# Designing a minibinder against bacterial 5-hydroxyisourate hydrolase

This site on bacterial 5-hydroxyisourate hydrolase mixes β-strands and loops, with hydrocarbon side chains lying among charged groups and exposed backbone. A binder has to cover the nonpolar surface while giving the polar groups partners to replace the water they lose. The structures and binding effects described here all come from a model, and experiments might show otherwise.

Target sequence: MSGITTHVLDTAKGKPGKGIQVTLEKKSGNEYQRIGGGKTNDDGRLPGLLADDHELESGIYRISFDTGSYYKSEGLKCFYPEASIVFEIENPTEHFHVPLLISGYGYSTYRGS

Starting binder, 84 residues: SAAARLRRARRAAAEYTKAIMYRVFGPENVQIVGGENGELKSVADVKRAFKATVEAFKENVKDPEKFKILLKLEKEALAFLDSQ

Computed backbone of the complex, before any changes:
């Protein structure tokens, strides 16, 4: 299991957010560098988001979801062309599950276990 | 009216979702952007979407006391939605 995982739920449809491009970045100085990503699977999960052997470090991370392309492919408008969550890891030995709930009117996240 | 009932249902679902997130996961672990889900066109759709959201929360709650809070709030929310 990688140290950072996510799960996307499309709350408008009450089902997983399938096929959503995810980008995971770590802040280095004033810039973000990509360390992982991919597209969510049929269950709205991305097991390959970050390599299993990736050693986490403390610091600031950003996970971004191309929700705009997702809604566009559904013929729907979304005010938020992407959903982006910035979070800080203080203890890199922990696991960080960062799910995303999306709709055309907003998004929310929480730190799961 | 039907429109008013739908607006109340959307608002209640959003408020209960936020309450569950804050009380179960903690406000420091929650980020919320935007407002209530205006895509939902019926109370039945609001209820379905809310249930799916709560099921996702249940997958991420291991503390039995927090799980009891989640179940209590879910029950209250569904009772309200069923009354609309």

The binder's first strand pairs with the target backbone at Y107 and T109, and its first two helices rest against the target as well. Each variant is made from, and compared with, the best design so far, called the working design. All mutations are in the binder.

## N60A

N60, in the binder's second helix, hydrogen-bonds to target Y110 and S113 and touches G112. Swapping it for alanine leaves predicted binding about the same. A60 loses the hydrogen bond to Y110 but still touches that residue and bonds to S113 through the backbone, suggesting that the amide is dispensable. The starting design stays.

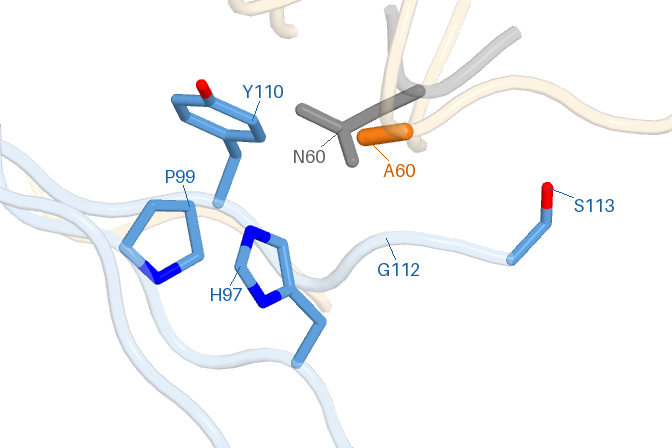
N60A near target H97, Y110, G112 and S113, with the old side chain gray, the new one orange and target residues blue. In every panel, a dashed line is a polar contact in that particular model; some don't hold up in repeat predictions, and the text doesn't count them.

## F25L

F25, in the first helix, rests against target Y110. Leucine here is expected to hurt and is not kept. The model cannot place this variant reliably, so its contacts are unknown. A flat aromatic ring may fit against the tyrosine better than a smaller, branched side chain.

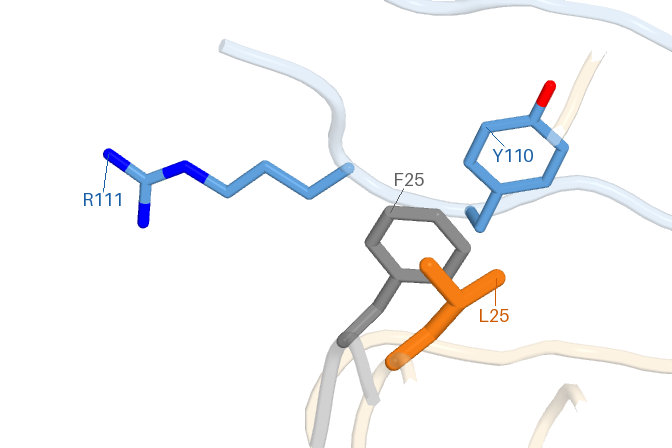
F25L beside target Y110 and R111.

## N60Q

Glutamine lengthens N60, the partner of target Y110, G112 and S113, by one carbon. The variant is about as likely to bind, by the model, and is set aside. Q60 reaches target H97 and bonds to the S113 backbone but loses the hydrogen bond to Y110. As with alanine, that loss seems to cost little.

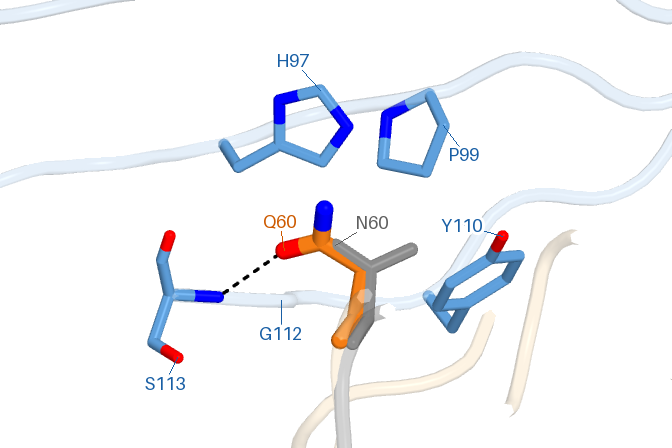
N60Q with target H97, P99, Y110, G112 and S113.

## Q31L+A52S+K62S

Strand residue Q31 pairs with target T109 and hydrogen-bonds to the V86 backbone. A52, in the second helix, touches target G14, and loop residue K62 touches S113. Together the mutations have no clear effect on predicted binding, and none is kept.

L31 preserves the strand pairing but loses the V86 bond. S52 adds contact with target L9 and a hydrogen bond to the G14 backbone, while S62 only grazes S113. Binder M21 also loses touch with target S108 and T109. Gains and losses may cancel.

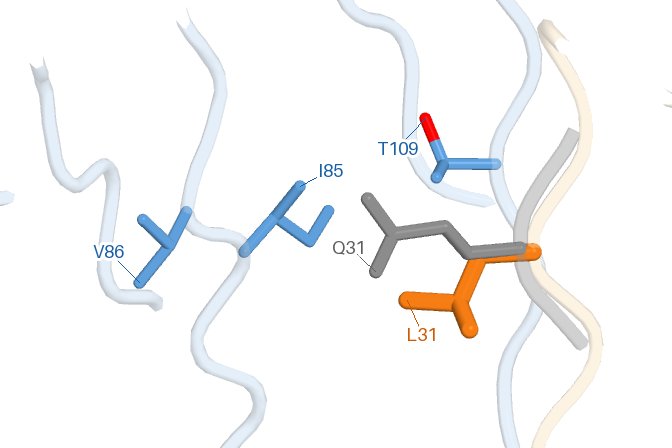
Q31L near target I85, V86 and T109.

## K62E

This mutation reverses the charge of K62, next to target S113. Predicted binding is essentially unchanged, so lysine stays. E62 still touches S113, although binder E39 loses a hydrogen bond to the target G104 backbone. With serine also tolerated in the previous combination, charge appears to matter little here.

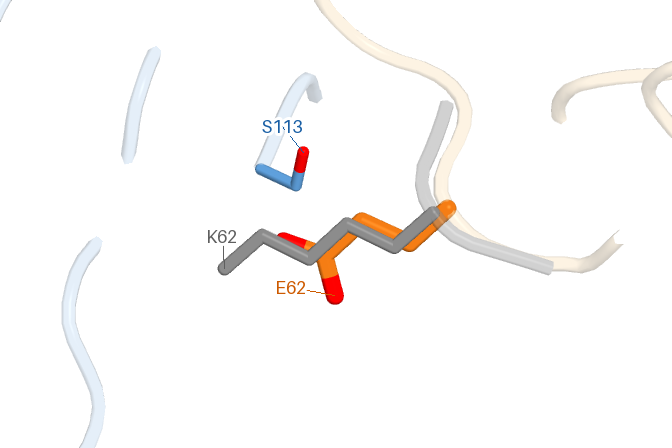
K62E beside target S113.

## A56F

A56, in the second helix, makes only glancing contact with target L9 and Y110. Phenylalanine is predicted to boost binding greatly, and this variant becomes the working design.

The ring lies against target H7, V8, L9, P99, L101 and Y110, and binder T53 now meets L101. These residues form a largely nonpolar hollow that a methyl group apparently leaves unfilled. Burying that surface under a broad, rigid ring probably explains the gain.

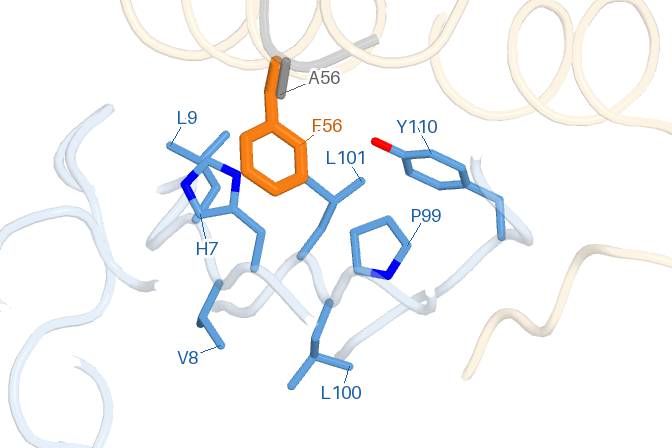
A56F among target H7, V8, L9, P99, L100, L101 and Y110.

## R23N

R23, in the first helix, has no lasting contact with the target. Asparagine is expected neither to help nor to hurt and is not adopted. N23 also stays clear of the target, which likely explains why removing the charge matters so little.

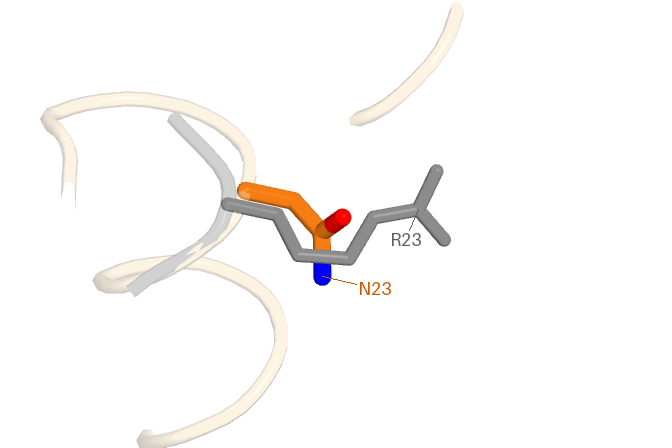
R23N, with no target residue close enough to be drawn.

## E59D

E59, in the second helix, forms a salt bridge with target R45. Shortening it to aspartate makes no real difference to predicted binding, and glutamate stays. D59 keeps the bridge, so the long, flexible arginine seems able to meet a carboxylate at either length.

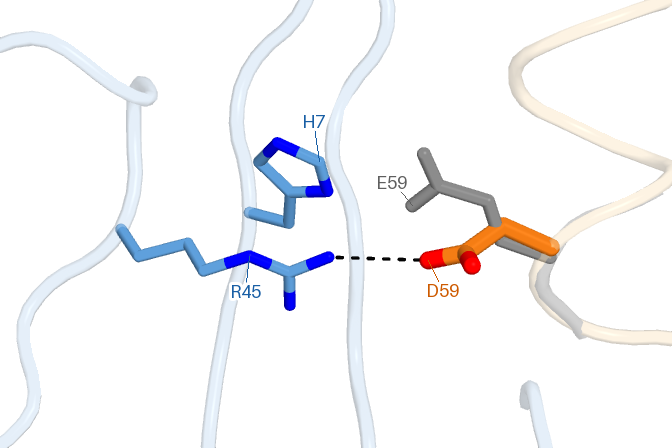
E59D near target H7 and R45.

## Q31E+N37Q+L40Y

Q31 contacts target V86 and T109, while loop residues N37 and L40 touch target S103 and A12, respectively. The combined variant is less likely to bind, by the model, and is dropped.

E31 retains the backbone pairing with T109 but loses its other contacts, and Q37 only brushes S103. Y40 stays against A12 and adds a hydrogen bond to the target T11 backbone. Binder M21 and T53 lose contact with target T109 and L101, respectively. A looser overall fit may be responsible, but no single mutation can be blamed.

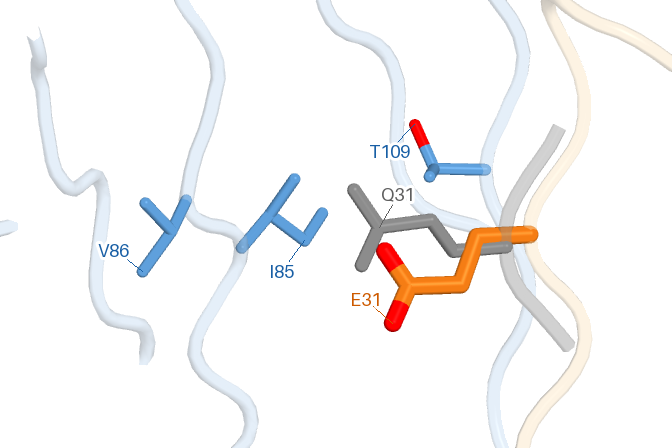
Q31E near target I85, V86 and T109.

## N60D

Aspartate puts a negative charge on nearly the same shape as N60, which still contacts target Y110, G112 and S113. The mutation is expected to help, and it joins A56F in the working design.

D60 makes the same contacts, so they do not explain the gain. A carboxylate may accept a stronger hydrogen bond from Y110 than an amide does. That would fit the neutral results for uncharged alanine and glutamine, though both were tested without F56.

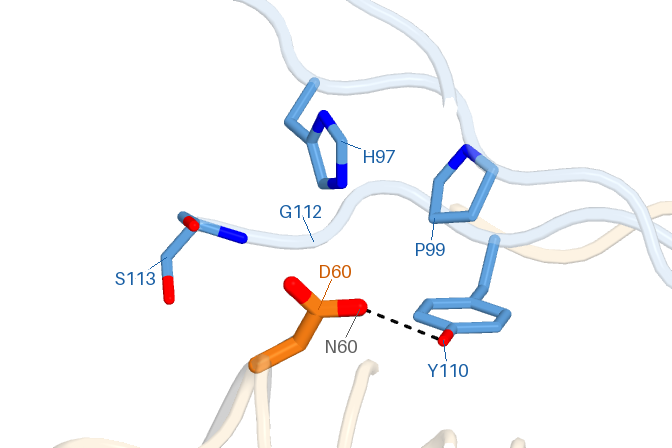
N60D with target H97, P99, Y110, G112 and S113.

## E59L

Leucine replaces E59, the salt-bridge partner of target R45, with a hydrocarbon of similar size. This is predicted to diminish binding sharply, so glutamate stays. The model finds no dependable binding arrangement for the variant. Since aspartate is tolerated, the likely cause is the loss of a negative charge opposite the arginine.

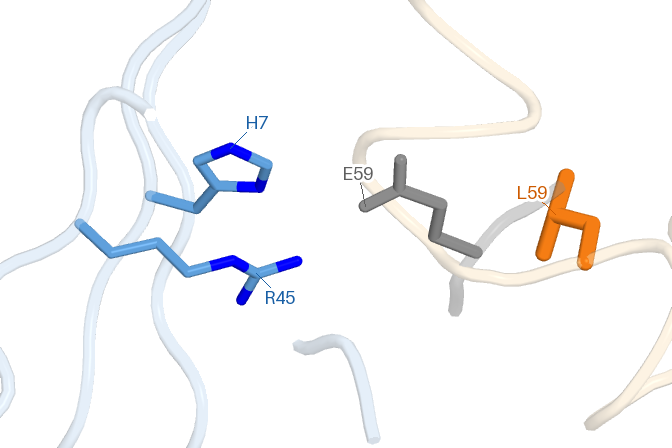
E59L laid onto the working design's pose, near target H7 and R45.

## R23N+G38P+L81I

Loop residue G38 grazes target Y105, while R23 and the third helix's L81 make no persistent target contact. Predicted binding holds roughly level, and the mutations are not carried forward.

P38 settles against Y105, and N23 and I81 remain out of contact. Binder N37 loses a hydrogen bond to target T11, and E39 loses contact with A12. The loop may simply trade some contacts for another.

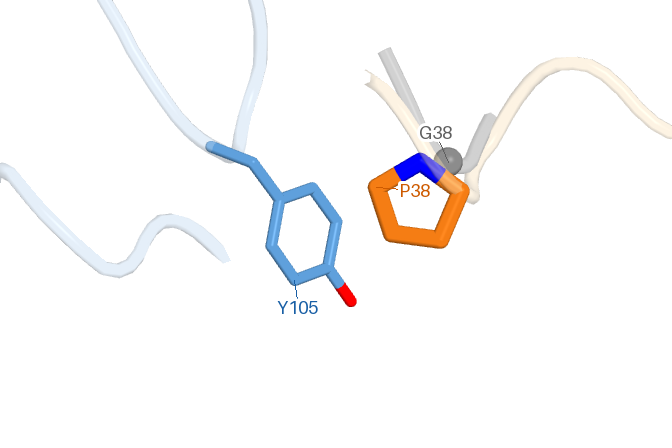
G38P beside target Y105.

## F56I

Isoleucine keeps position 56 hydrophobic but removes the ring that touches target H7, V8, L9, P99, L101 and Y110. By the model, this variant is far less likely to bind, and F56 stays.

I56 reaches only H7 and L9. Binder N37 and E39 also lose hydrogen bonds to target T11 and G104, although K62 gains contact with S113. Like alanine, isoleucine seems unable to span the hollow, so size and shape probably matter along with hydrophobicity.

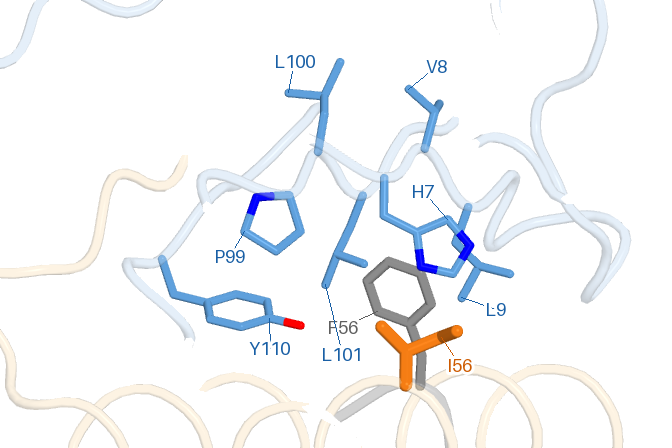
F56I among target H7, V8, L9, P99, L100, L101 and Y110.

## A49S+T53I+E76K

In the second helix, A49 brushes target T11 and T53 touches L101. E76, in the third helix, has no stable target contact. The set is predicted to boost binding, and all three mutations enter the working design.

S49 hydrogen-bonds to the T11 backbone. I53, a helical turn from F56, lies against target L9, T11 and L101, while K76 stays out of contact. A new polar bond beside wider nonpolar coverage is a plausible explanation, but the contributions cannot be separated, and K76 could act through overall charge.

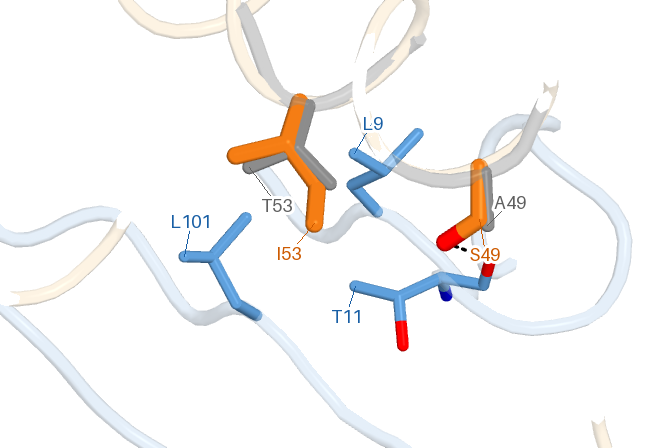
T53I and A49S with target L9, T11 and L101.

## F57E

F57, in the second helix, rests against target L101 and Y110. Despite the large chemical change, glutamate leaves the variant about as likely to bind, by the model, and is not kept.

E57 touches Y110 but not L101, and binder I53 loses target L9. Meanwhile binder V30 meets Y110, and D60 adds a hydrogen bond to the target S113 backbone. Neighbors may be making up for the missing ring.

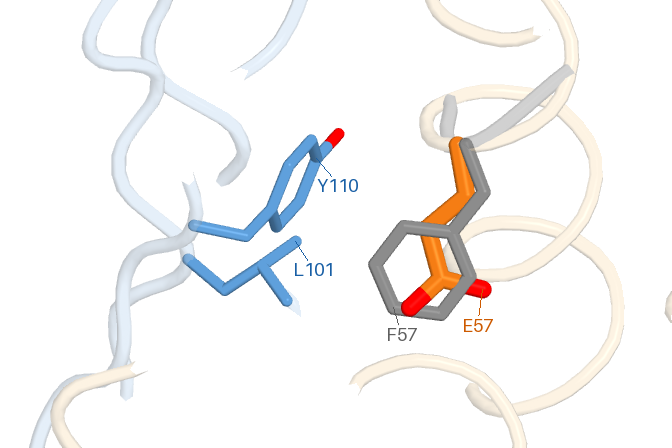
F57E beside target L101 and Y110.

## F57L

Leucine offers a smaller nonpolar side chain in place of F57, against target L101 and Y110. The expected effect on binding is again negligible, and phenylalanine stays. L57 keeps only the Y110 contact, while binder M21 reaches L101 and D60 again adds a bond to the S113 backbone. Both substitutions suggest that this ring is replaceable.

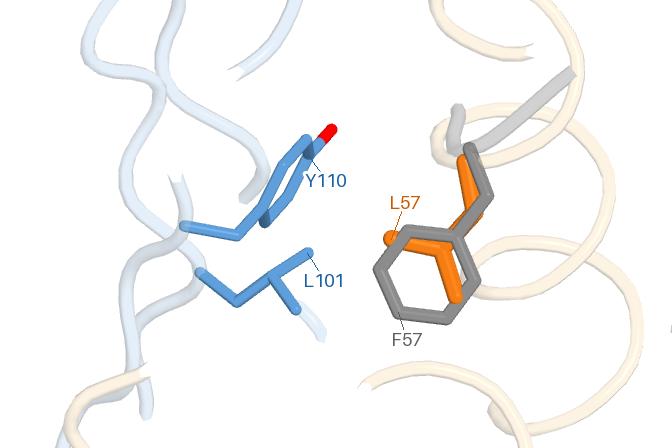
F57L beside target L101 and Y110.

## A49S+T53I+F56 and D60 in the full design

The best design overall carries A49S+T53I+A56F+N60D+E76K. The model is confident in its interface and finds it much more likely to bind than the starting design.

Final sequence: SAAARLRRARRAAAEYTKAIMYRVFGPENVQIVGGENGELKSVADVKRSFKAIVEFFKEDVKDPEKFKILLKLEKKALAFLDSQ

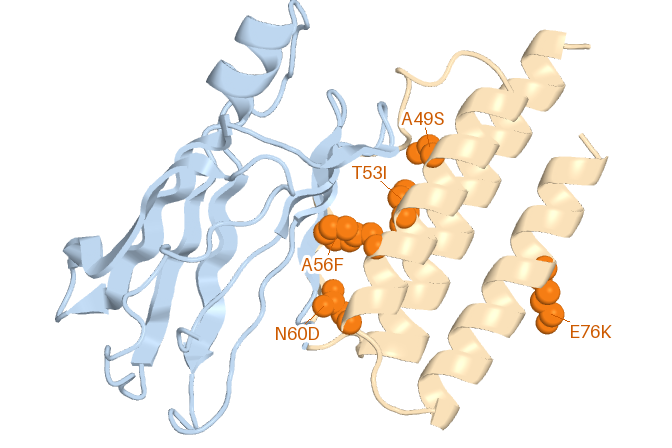
The final complex, with the target pale blue, the binder pale orange and side chains that differ from the start as orange spheres.

## What this target wants from a binder

The predictions favor a broad aromatic side chain at binder position 56, filling the hollow lined by target H7, V8, L9, P99, L101 and Y110. They also favor an acid of either length at 59 opposite target R45, with phenylalanine at 25 and aspartate at 60 against target Y110. Serine at 49 and isoleucine at 53 suit the surface around target T11, though they are supported only as a set with K76. The final model also retains backbone hydrogen bonds from binder residues 29, 31, 33 and 35 to target R111, T109, Y107 and Y105.

Binder positions 23, 57 and 62 appear tolerant. The predictions argue against alanine or isoleucine at 56, leucine at 25 or 59, and the combination Q31E+N37Q+L40Y.